# Minibinder variants against CowN

The target is CowN, a protein from Gammaproteobacteria that sustains nitrogen fixation. Its binding site is largely helical, with hydrophobic, polar and charged side chains.

Target sequence: MSSNITDRYISFCNINCDENADRLISMLEQHLNAKRGGELWLTYFHDKRAEQAKMQRDNLNFIGNQTNPLYEYFEVCEDTQALELLYKIEQECC

Starting minibinder, 63 residues: SRLVRYFYYGAHFANRELVASYPPGELRRIVADLKRLYEANRGDPDIAVMYHVIRRLVERHLQ

Structure prediction before any mutation:
Amino acid sequence: MSSNITDRYISFCNINCDENADRLISMLEQHLNAKRGGELWLTYFHDKRAEQAKMQRDNLNFIGNQTNPLYEYFEVCEDTQALELLYKIEQECC
Amino acid sequence: SRLVRYFYYGAHFANRELVASYPPGELRRIVADLKRLYEANRGDPDIAVMYHVIRRLVERHLQ
Repeated sequence: MSSNITDRYISFCNINCDENADRLISMLEQHLNAKRGGELWLTYFHDKRAEQAKMQRDNLNFIGNQTNPLYEYFEVCEDTQALELLYKIEQECC
Repeated sequence: SRLVRYFYYGAHFANRELVASYPPGELRRIVADLKRLYEANRGDPDIAVMYHVIRRLVERHLQ
């Protein structure tokens, strides 16, 4: 039995947004693991990621709460692909 | 402290619209107040990131 149209649309939208959010966080973690941006940024996001895990908040919620720090950090890292993905998430999922 | 908390909240969300809602003189005053807060709290990464994010947003808007 297929779900009704509303359930399918909601489920499909959530999958795309969650998948893109997971990808953006993976890109964030790659930069943090490479120690990019300096100690200020590393400590900041280490603390925010730990808080996210403690509060059991998903990556899309994290990105929505950290949008401007993420834009600034990806600019510092000169990661245009992450900037484009963050913009897409902001426009389509927030 | 209320001003800092207000702009800290805006710095994490859609604060391009928030910045555009203030006159340039007020924005310069806010950045100056945040700079003083940052200078008083150099070891606090939340304050430092907030200051740098907000300063950059204001500078881009005022260009």

On the target, Leu40, Trp41, Tyr44 and Pro69 form a hydrophobic patch, accompanied by polar Asn68, basic Lys48, and acidic Glu72, Glu75 and Glu90. All structures and binding outcomes here are predicted, not measured. Each candidate swaps binder residues in the baseline, the best design so far.

## Candidate 1

The swaps are phenylalanine 7 to tyrosine in helix 1 and histidine 52 to valine in helix 4. Phe7 has no stable target contact, and His52 grazes target Leu40.

Predicted affinity increases greatly, making this the baseline. Tyr7 still lacks a stable contact, while Val52 brushes target Leu40, Trp41 and Glu72. Binder Arg60 gains a salt bridge to target Glu72, and a backbone hydrogen bond to target Asn68 passes from binder Ala11 to Gly10. Valine may suit the hydrophobic patch better, but neither swap can be credited alone.

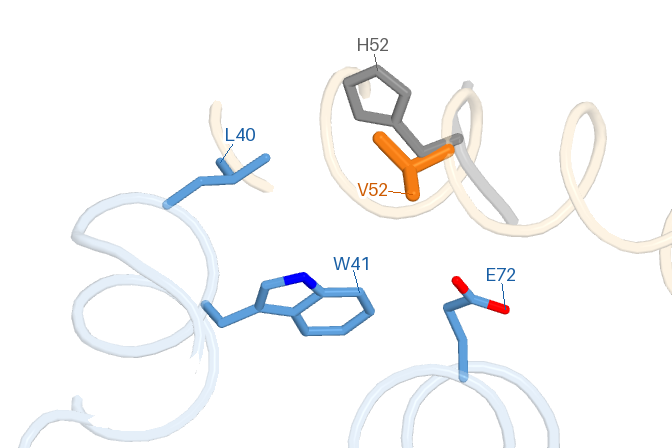
Histidine 52 (gray) to valine (orange), with target Leu40, Trp41 and Glu72 in blue. Here and below, any dashes link polar atoms that lie close in one sampled model; the description keeps to bonds found in a majority of the models.

## Candidate 2

Helix 4 takes valine 49 to alanine and valine 53 to threonine. Val49 rests against target Leu40, Trp41, Tyr44 and Pro69, and Val53 against target Asn68 and Pro69.

The pair is computed to be strongly unfavorable. No reliable binding arrangement emerges, possibly because too much hydrophobic surface is lost.

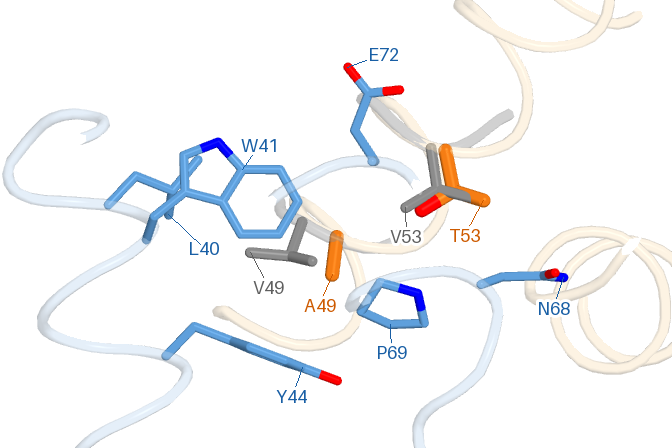
Valine 49 to alanine and valine 53 to threonine, overlaid on the baseline pose, with target Leu40, Trp41, Tyr44, Asn68, Pro69 and Glu72.

## Candidate 3

Swapping tyrosine 38 to alanine alters a helix 3 residue with no lasting target contact.

Predicted affinity decreases. Ala38 makes no contact either, so the interface offers no explanation. The ring may support the binder's own fold.

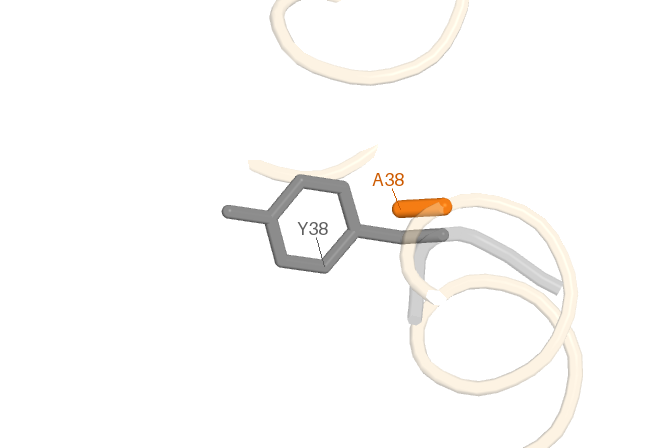
Tyrosine 38 to alanine, with no target residue near enough to draw.

## Candidate 4

In helix 4, the swap is aspartate 46 to asparagine. Asp46 forms a salt bridge with target Lys48.

Predicted affinity decreases sharply, and the binder cannot be placed with confidence. Asparagine is similar in size but neutral, which suggests that the negative charge matters.

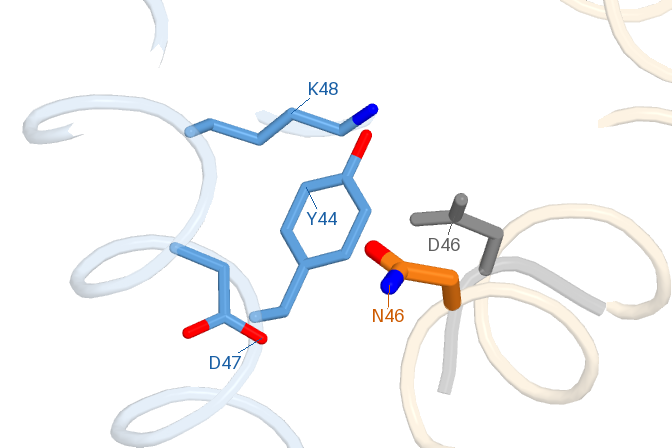
Aspartate 46 to asparagine, with target Tyr44, Asp47 and Lys48.

## Candidate 5

Helix 2 receives phenylalanine 13 to arginine and leucine 18 to alanine. Neither old residue consistently touches the target in the baseline.

The combination is computed to be favorable and is carried forward. Arg13 skims target Glu90 and Gln91, while Ala18 stays unengaged. Binder Tyr7 now lies against target Asn68 and Pro69 and takes over Gly10's backbone hydrogen bond to Asn68. This rearrangement may explain the gain, though the swaps' shares are unknown.

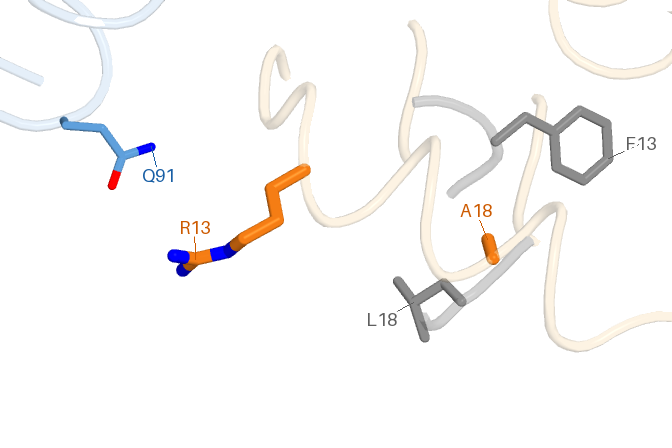
Phenylalanine 13 to arginine and leucine 18 to alanine, with target Gln91 and the old binder overlaid on the new pose.

## Candidate 6

This candidate swaps histidine 12 to isoleucine in helix 2. His12 hydrogen-bonds to target Asn68, leans on target Tyr71 and has a backbone hydrogen bond with target Glu90.

The swap is computed to be highly unfavorable. Ile12 only grazes Asn68, the pose shifts, and binder Tyr7 loses its contacts, while binder Arg16 picks up Asn68 and Tyr71. Histidine's polar ring probably helps position the binder in a way that a branched hydrocarbon cannot.

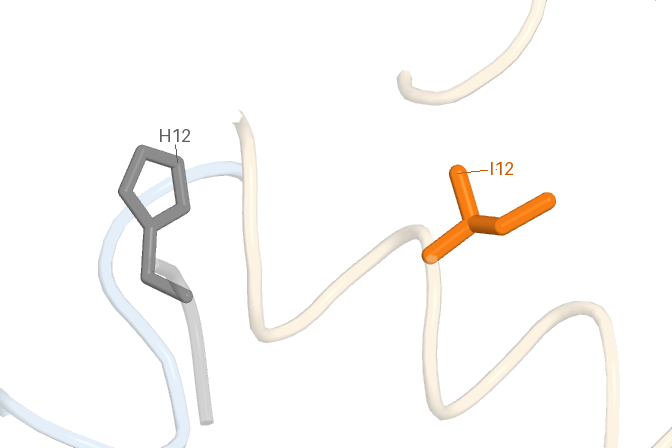
Histidine 12 to isoleucine, with the old binder overlaid on the new pose and no target residue in drawing range.

## Candidate 7

Also in helix 2, asparagine 15 to leucine replaces a residue that lightly touches target Asn68.

Predicted affinity increases markedly, and Leu15 joins the baseline. It packs against Asn68, suggesting that a nonpolar side chain can serve well beside a polar residue when it fits closely.

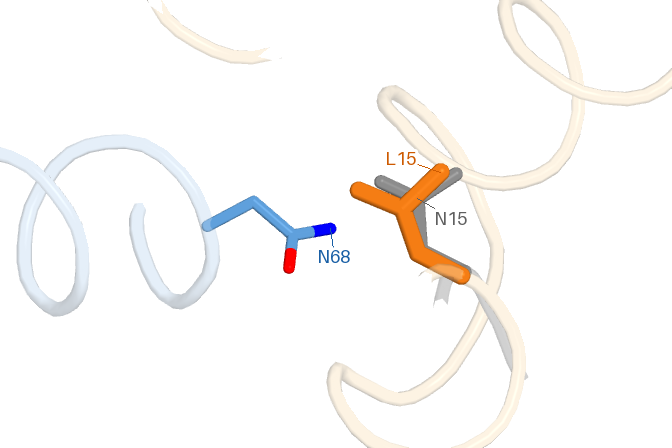
Asparagine 15 to leucine, with target Asn68.

## Candidate 8

Glycine 10 to leucine accompanies aspartate 46 to lysine. Gly10, in a loop, brushes target Asn68, and Asp46 pairs with target Lys48.

A large decrease in predicted affinity follows. Leu10 remains marginal, Lys46 lies against Lys48 without a salt bridge, and binder Tyr6 loses its backbone hydrogen bond to Asn68. Losing the negative charge fits candidate 4, although a less flexible loop could contribute.

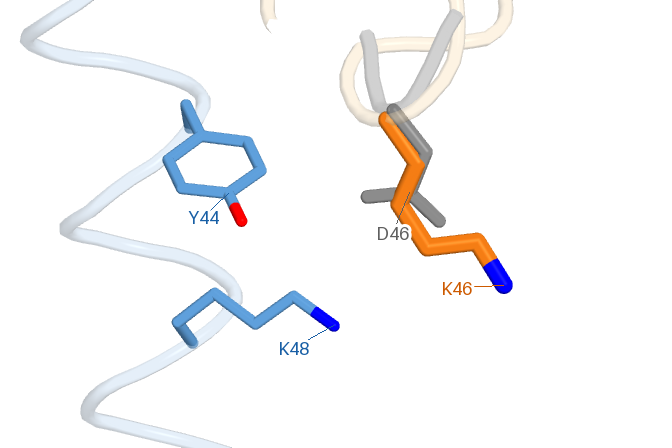
Aspartate 46 to lysine, with target Tyr44 and Lys48.

## Candidate 9

Here helix 4 carries valine 49 to alanine and arginine 60 to lysine. Val49 covers the hydrophobic patch, and Arg60 bridges to target Glu72.

Together they are computed to be unfavorable. Ala49 keeps target Trp41 and Tyr44 but loses Leu40 and Pro69, while Lys60 pairs with target Glu75 instead. Binder Val52 and Val53 settle against the patch, apparently without making up the difference.

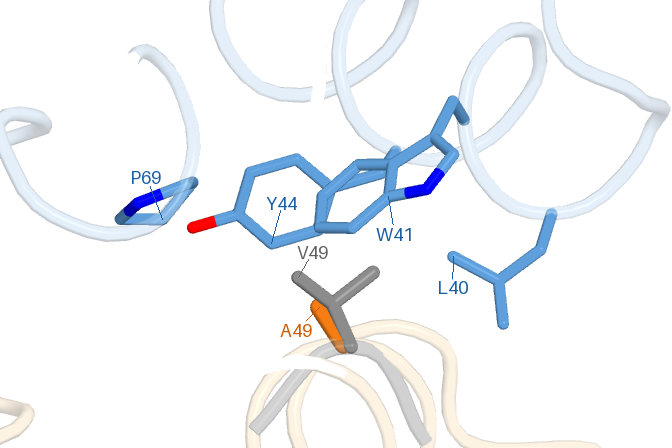
Valine 49 to alanine, with target Leu40, Trp41, Tyr44 and Pro69.

## Candidate 10

In helix 1, tyrosine 6 to tryptophan changes a residue with a backbone hydrogen bond to target Asn68.

Predicted affinity is essentially unchanged, so the baseline keeps Tyr6. Trp6 only skims Asn68, suggesting that this bond is dispensable here.

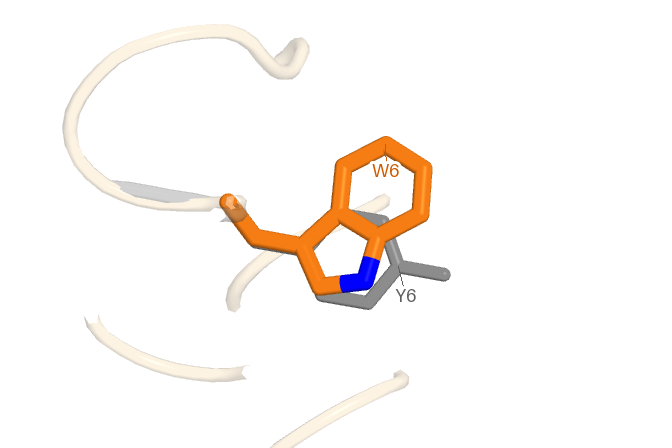
Tyrosine 6 to tryptophan, with no target residue close enough to show.

## Candidate 11

The swaps are leucine 15 to alanine and arginine 60 to histidine. Leu15 sits against target Asn68, and Arg60 pairs with target Glu72.

Predicted affinity decreases steeply. Ala15 hardly reaches Asn68, and His60 has no persistent contact. Both lost packing and a lost salt bridge plausibly contribute, since histidine is shorter than arginine and mostly neutral.

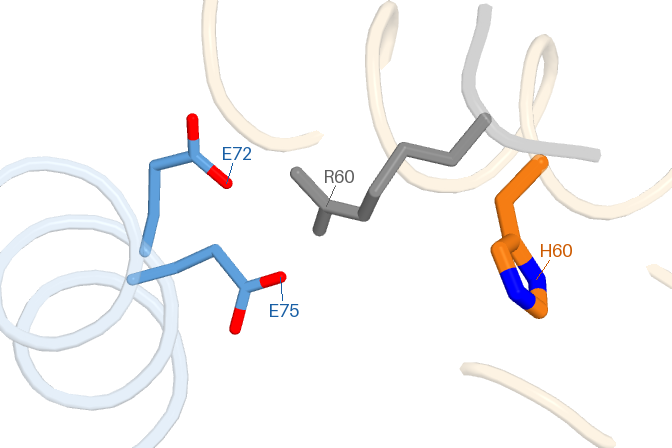
Arginine 60 to histidine, with target Glu72 and Glu75.

## Candidate 12

Arginine 13 to histidine replaces a helix 2 residue that just reaches target Glu90.

The swap is computed to be about neutral and is not kept. His13 makes the same glancing contact, so a full positive charge seems unnecessary here.

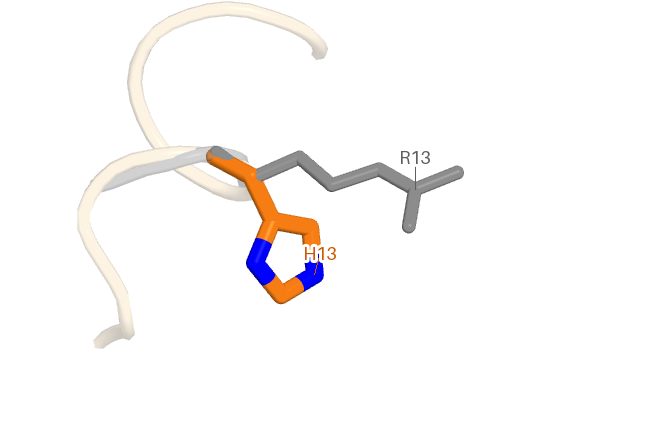
Arginine 13 to histidine, with no target residue near enough to appear.

## Candidate 13

Valine 53 to methionine comes with arginine 60 to histidine. Both old residues meet target Glu72, Val53 through packing and Arg60 through a salt bridge.

This candidate is computed to be strongly unfavorable. Met53 contacts target Asn68 and Glu72, His60 disengages, and binder Leu15 loses its packing against Asn68. The missing bridge echoes candidate 11, but methionine's bulk may also disturb the fit.

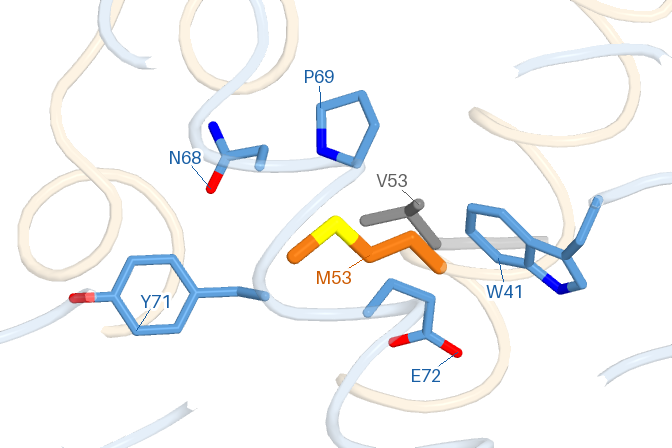
Valine 53 to methionine, with target Trp41, Asn68, Pro69, Tyr71 and Glu72.

## Candidate 14

Helix 4 takes aspartate 46 to glutamate and valine 49 to alanine. Asp46 bridges to target Lys48, and Val49 spans the hydrophobic patch.

Predicted affinity decreases. Glu46 preserves the bridge, Ala49 again loses target Leu40 and Pro69, and binder Tyr6 loses its bond to target Asn68. Reduced packing is a likely cause, though the longer acid may have its own cost.

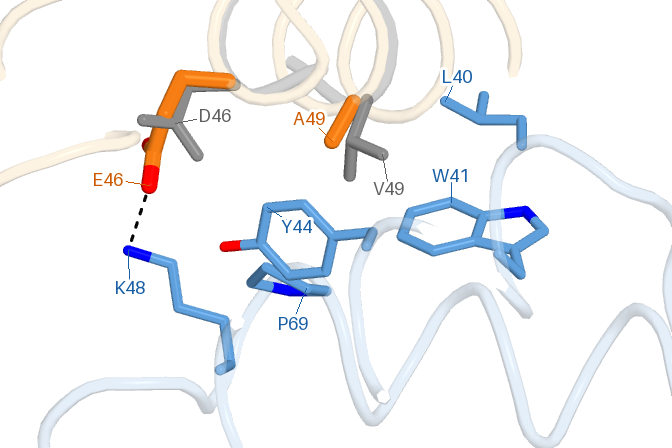
Valine 49 to alanine and aspartate 46 to glutamate, with target Leu40, Trp41, Tyr44, Lys48 and Pro69.

## Candidate 15

This candidate combines tyrosine 7 to lysine and valine 52 to glutamate. Tyr7 lies on target Asn68 and Pro69, with a backbone hydrogen bond to the former. Val52 grazes target Leu40 and Trp41.

The pair is computed to be very unfavorable. Lys7 holds no stable contact, Glu52 presses against Trp41, and binder His12 loses its hydrogen bond to Asn68. Removing the ring or placing a charge against the hydrophobic patch could each be responsible.

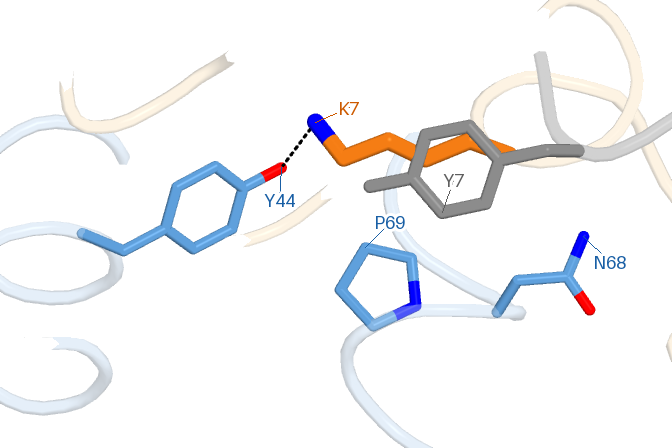
Tyrosine 7 to lysine, with target Tyr44, Asn68 and Pro69.

## Candidate 16

The swaps are glutamate 39 to arginine in helix 3 and proline 45 to threonine in helix 4. Glu39 has no regular target partner, while Pro45 brushes target Leu40, Thr43 and Tyr44.

Predicted affinity stays about level, and the baseline stands. Arg39 remains unengaged and Thr45 rests on Leu40, so both positions appear tolerant.

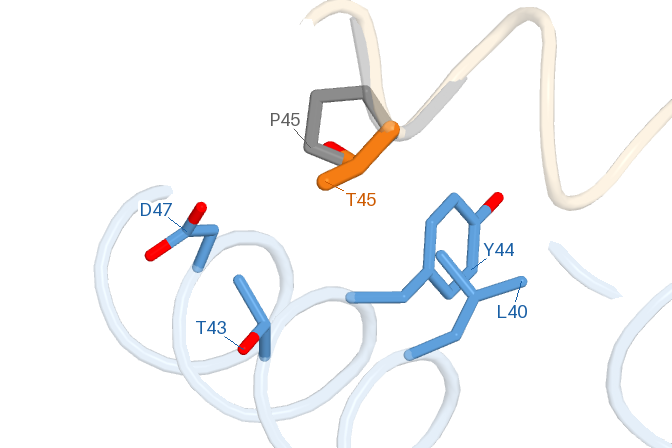
Proline 45 to threonine, with target Leu40, Thr43, Tyr44 and Asp47.

## Candidate 17

Valine 53 to threonine now appears alone. Val53 packs against target Glu72.

The swap is computed to be unfavorable. Thr53 keeps that packing and binder Gly10 gains a backbone hydrogen bond to target Asn68, so the contacts do not explain the decrease. Partly burying a hydroxyl group may be costly.

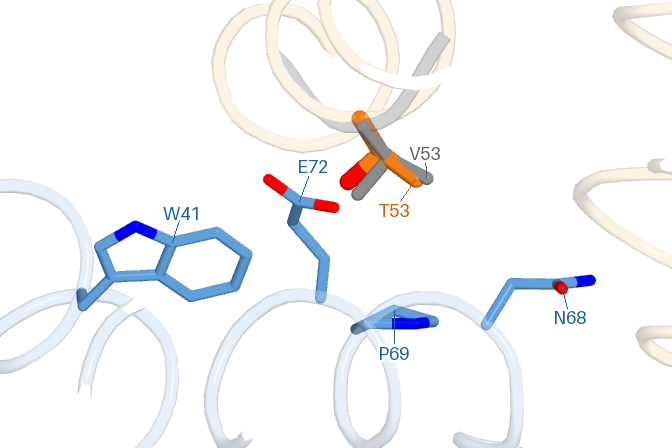
Valine 53 to threonine, with target Trp41, Asn68, Pro69 and Glu72.

## What the predictions favor

Candidate 7 ranks best overall, with a confidently modelled interface and predicted affinity far above the start. It carries Tyr7 and Val52 from candidate 1, Arg13 and Ala18 from candidate 5, and its own Leu15.

Final sequence: SRLVRYYYYGAHRALREAVASYPPGELRRIVADLKRLYEANRGDPDIAVMYVVIRRLVERHLQ

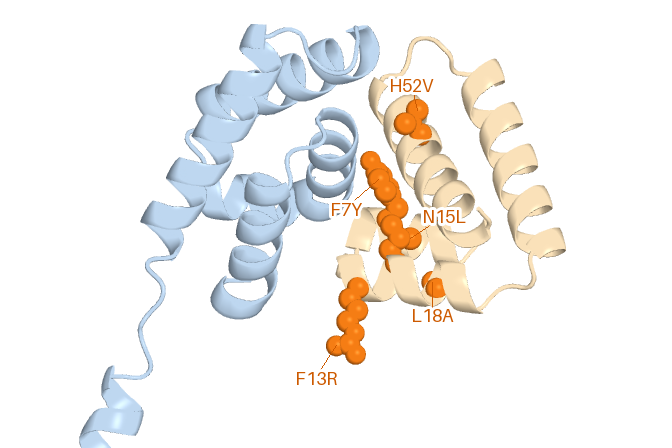
The final complex, with the target pale blue, the binder pale orange and side chains that differ from the start as orange spheres.

Along binder helix 4, the predictions favor a nonpolar center between charged ends. Val49 covers target Leu40, Trp41, Tyr44 and Pro69, supported by compact Ala48, Val52 and Val53 on the binder. Position 46 calls for an acid facing target Lys48, while binder Arg56 and Arg60 pair with target Glu72. Positions 48 and 56 are untested, and position 60 never changes alone.

Around target Asn68, the predictions favor an aromatic ring at binder position 7, a hydrogen-bonding histidine at 12 and leucine's nonpolar bulk at 15. Binder positions 6, 13, 39 and 45 appear more permissive.

The predictions disfavor losing the charge at binder position 46, placing isoleucine at 12 or threonine at 53, and trimming Tyr38 despite its lack of target contact. Combined swaps also argue against alanine at 49, histidine at 60, and charges at 7 and 52.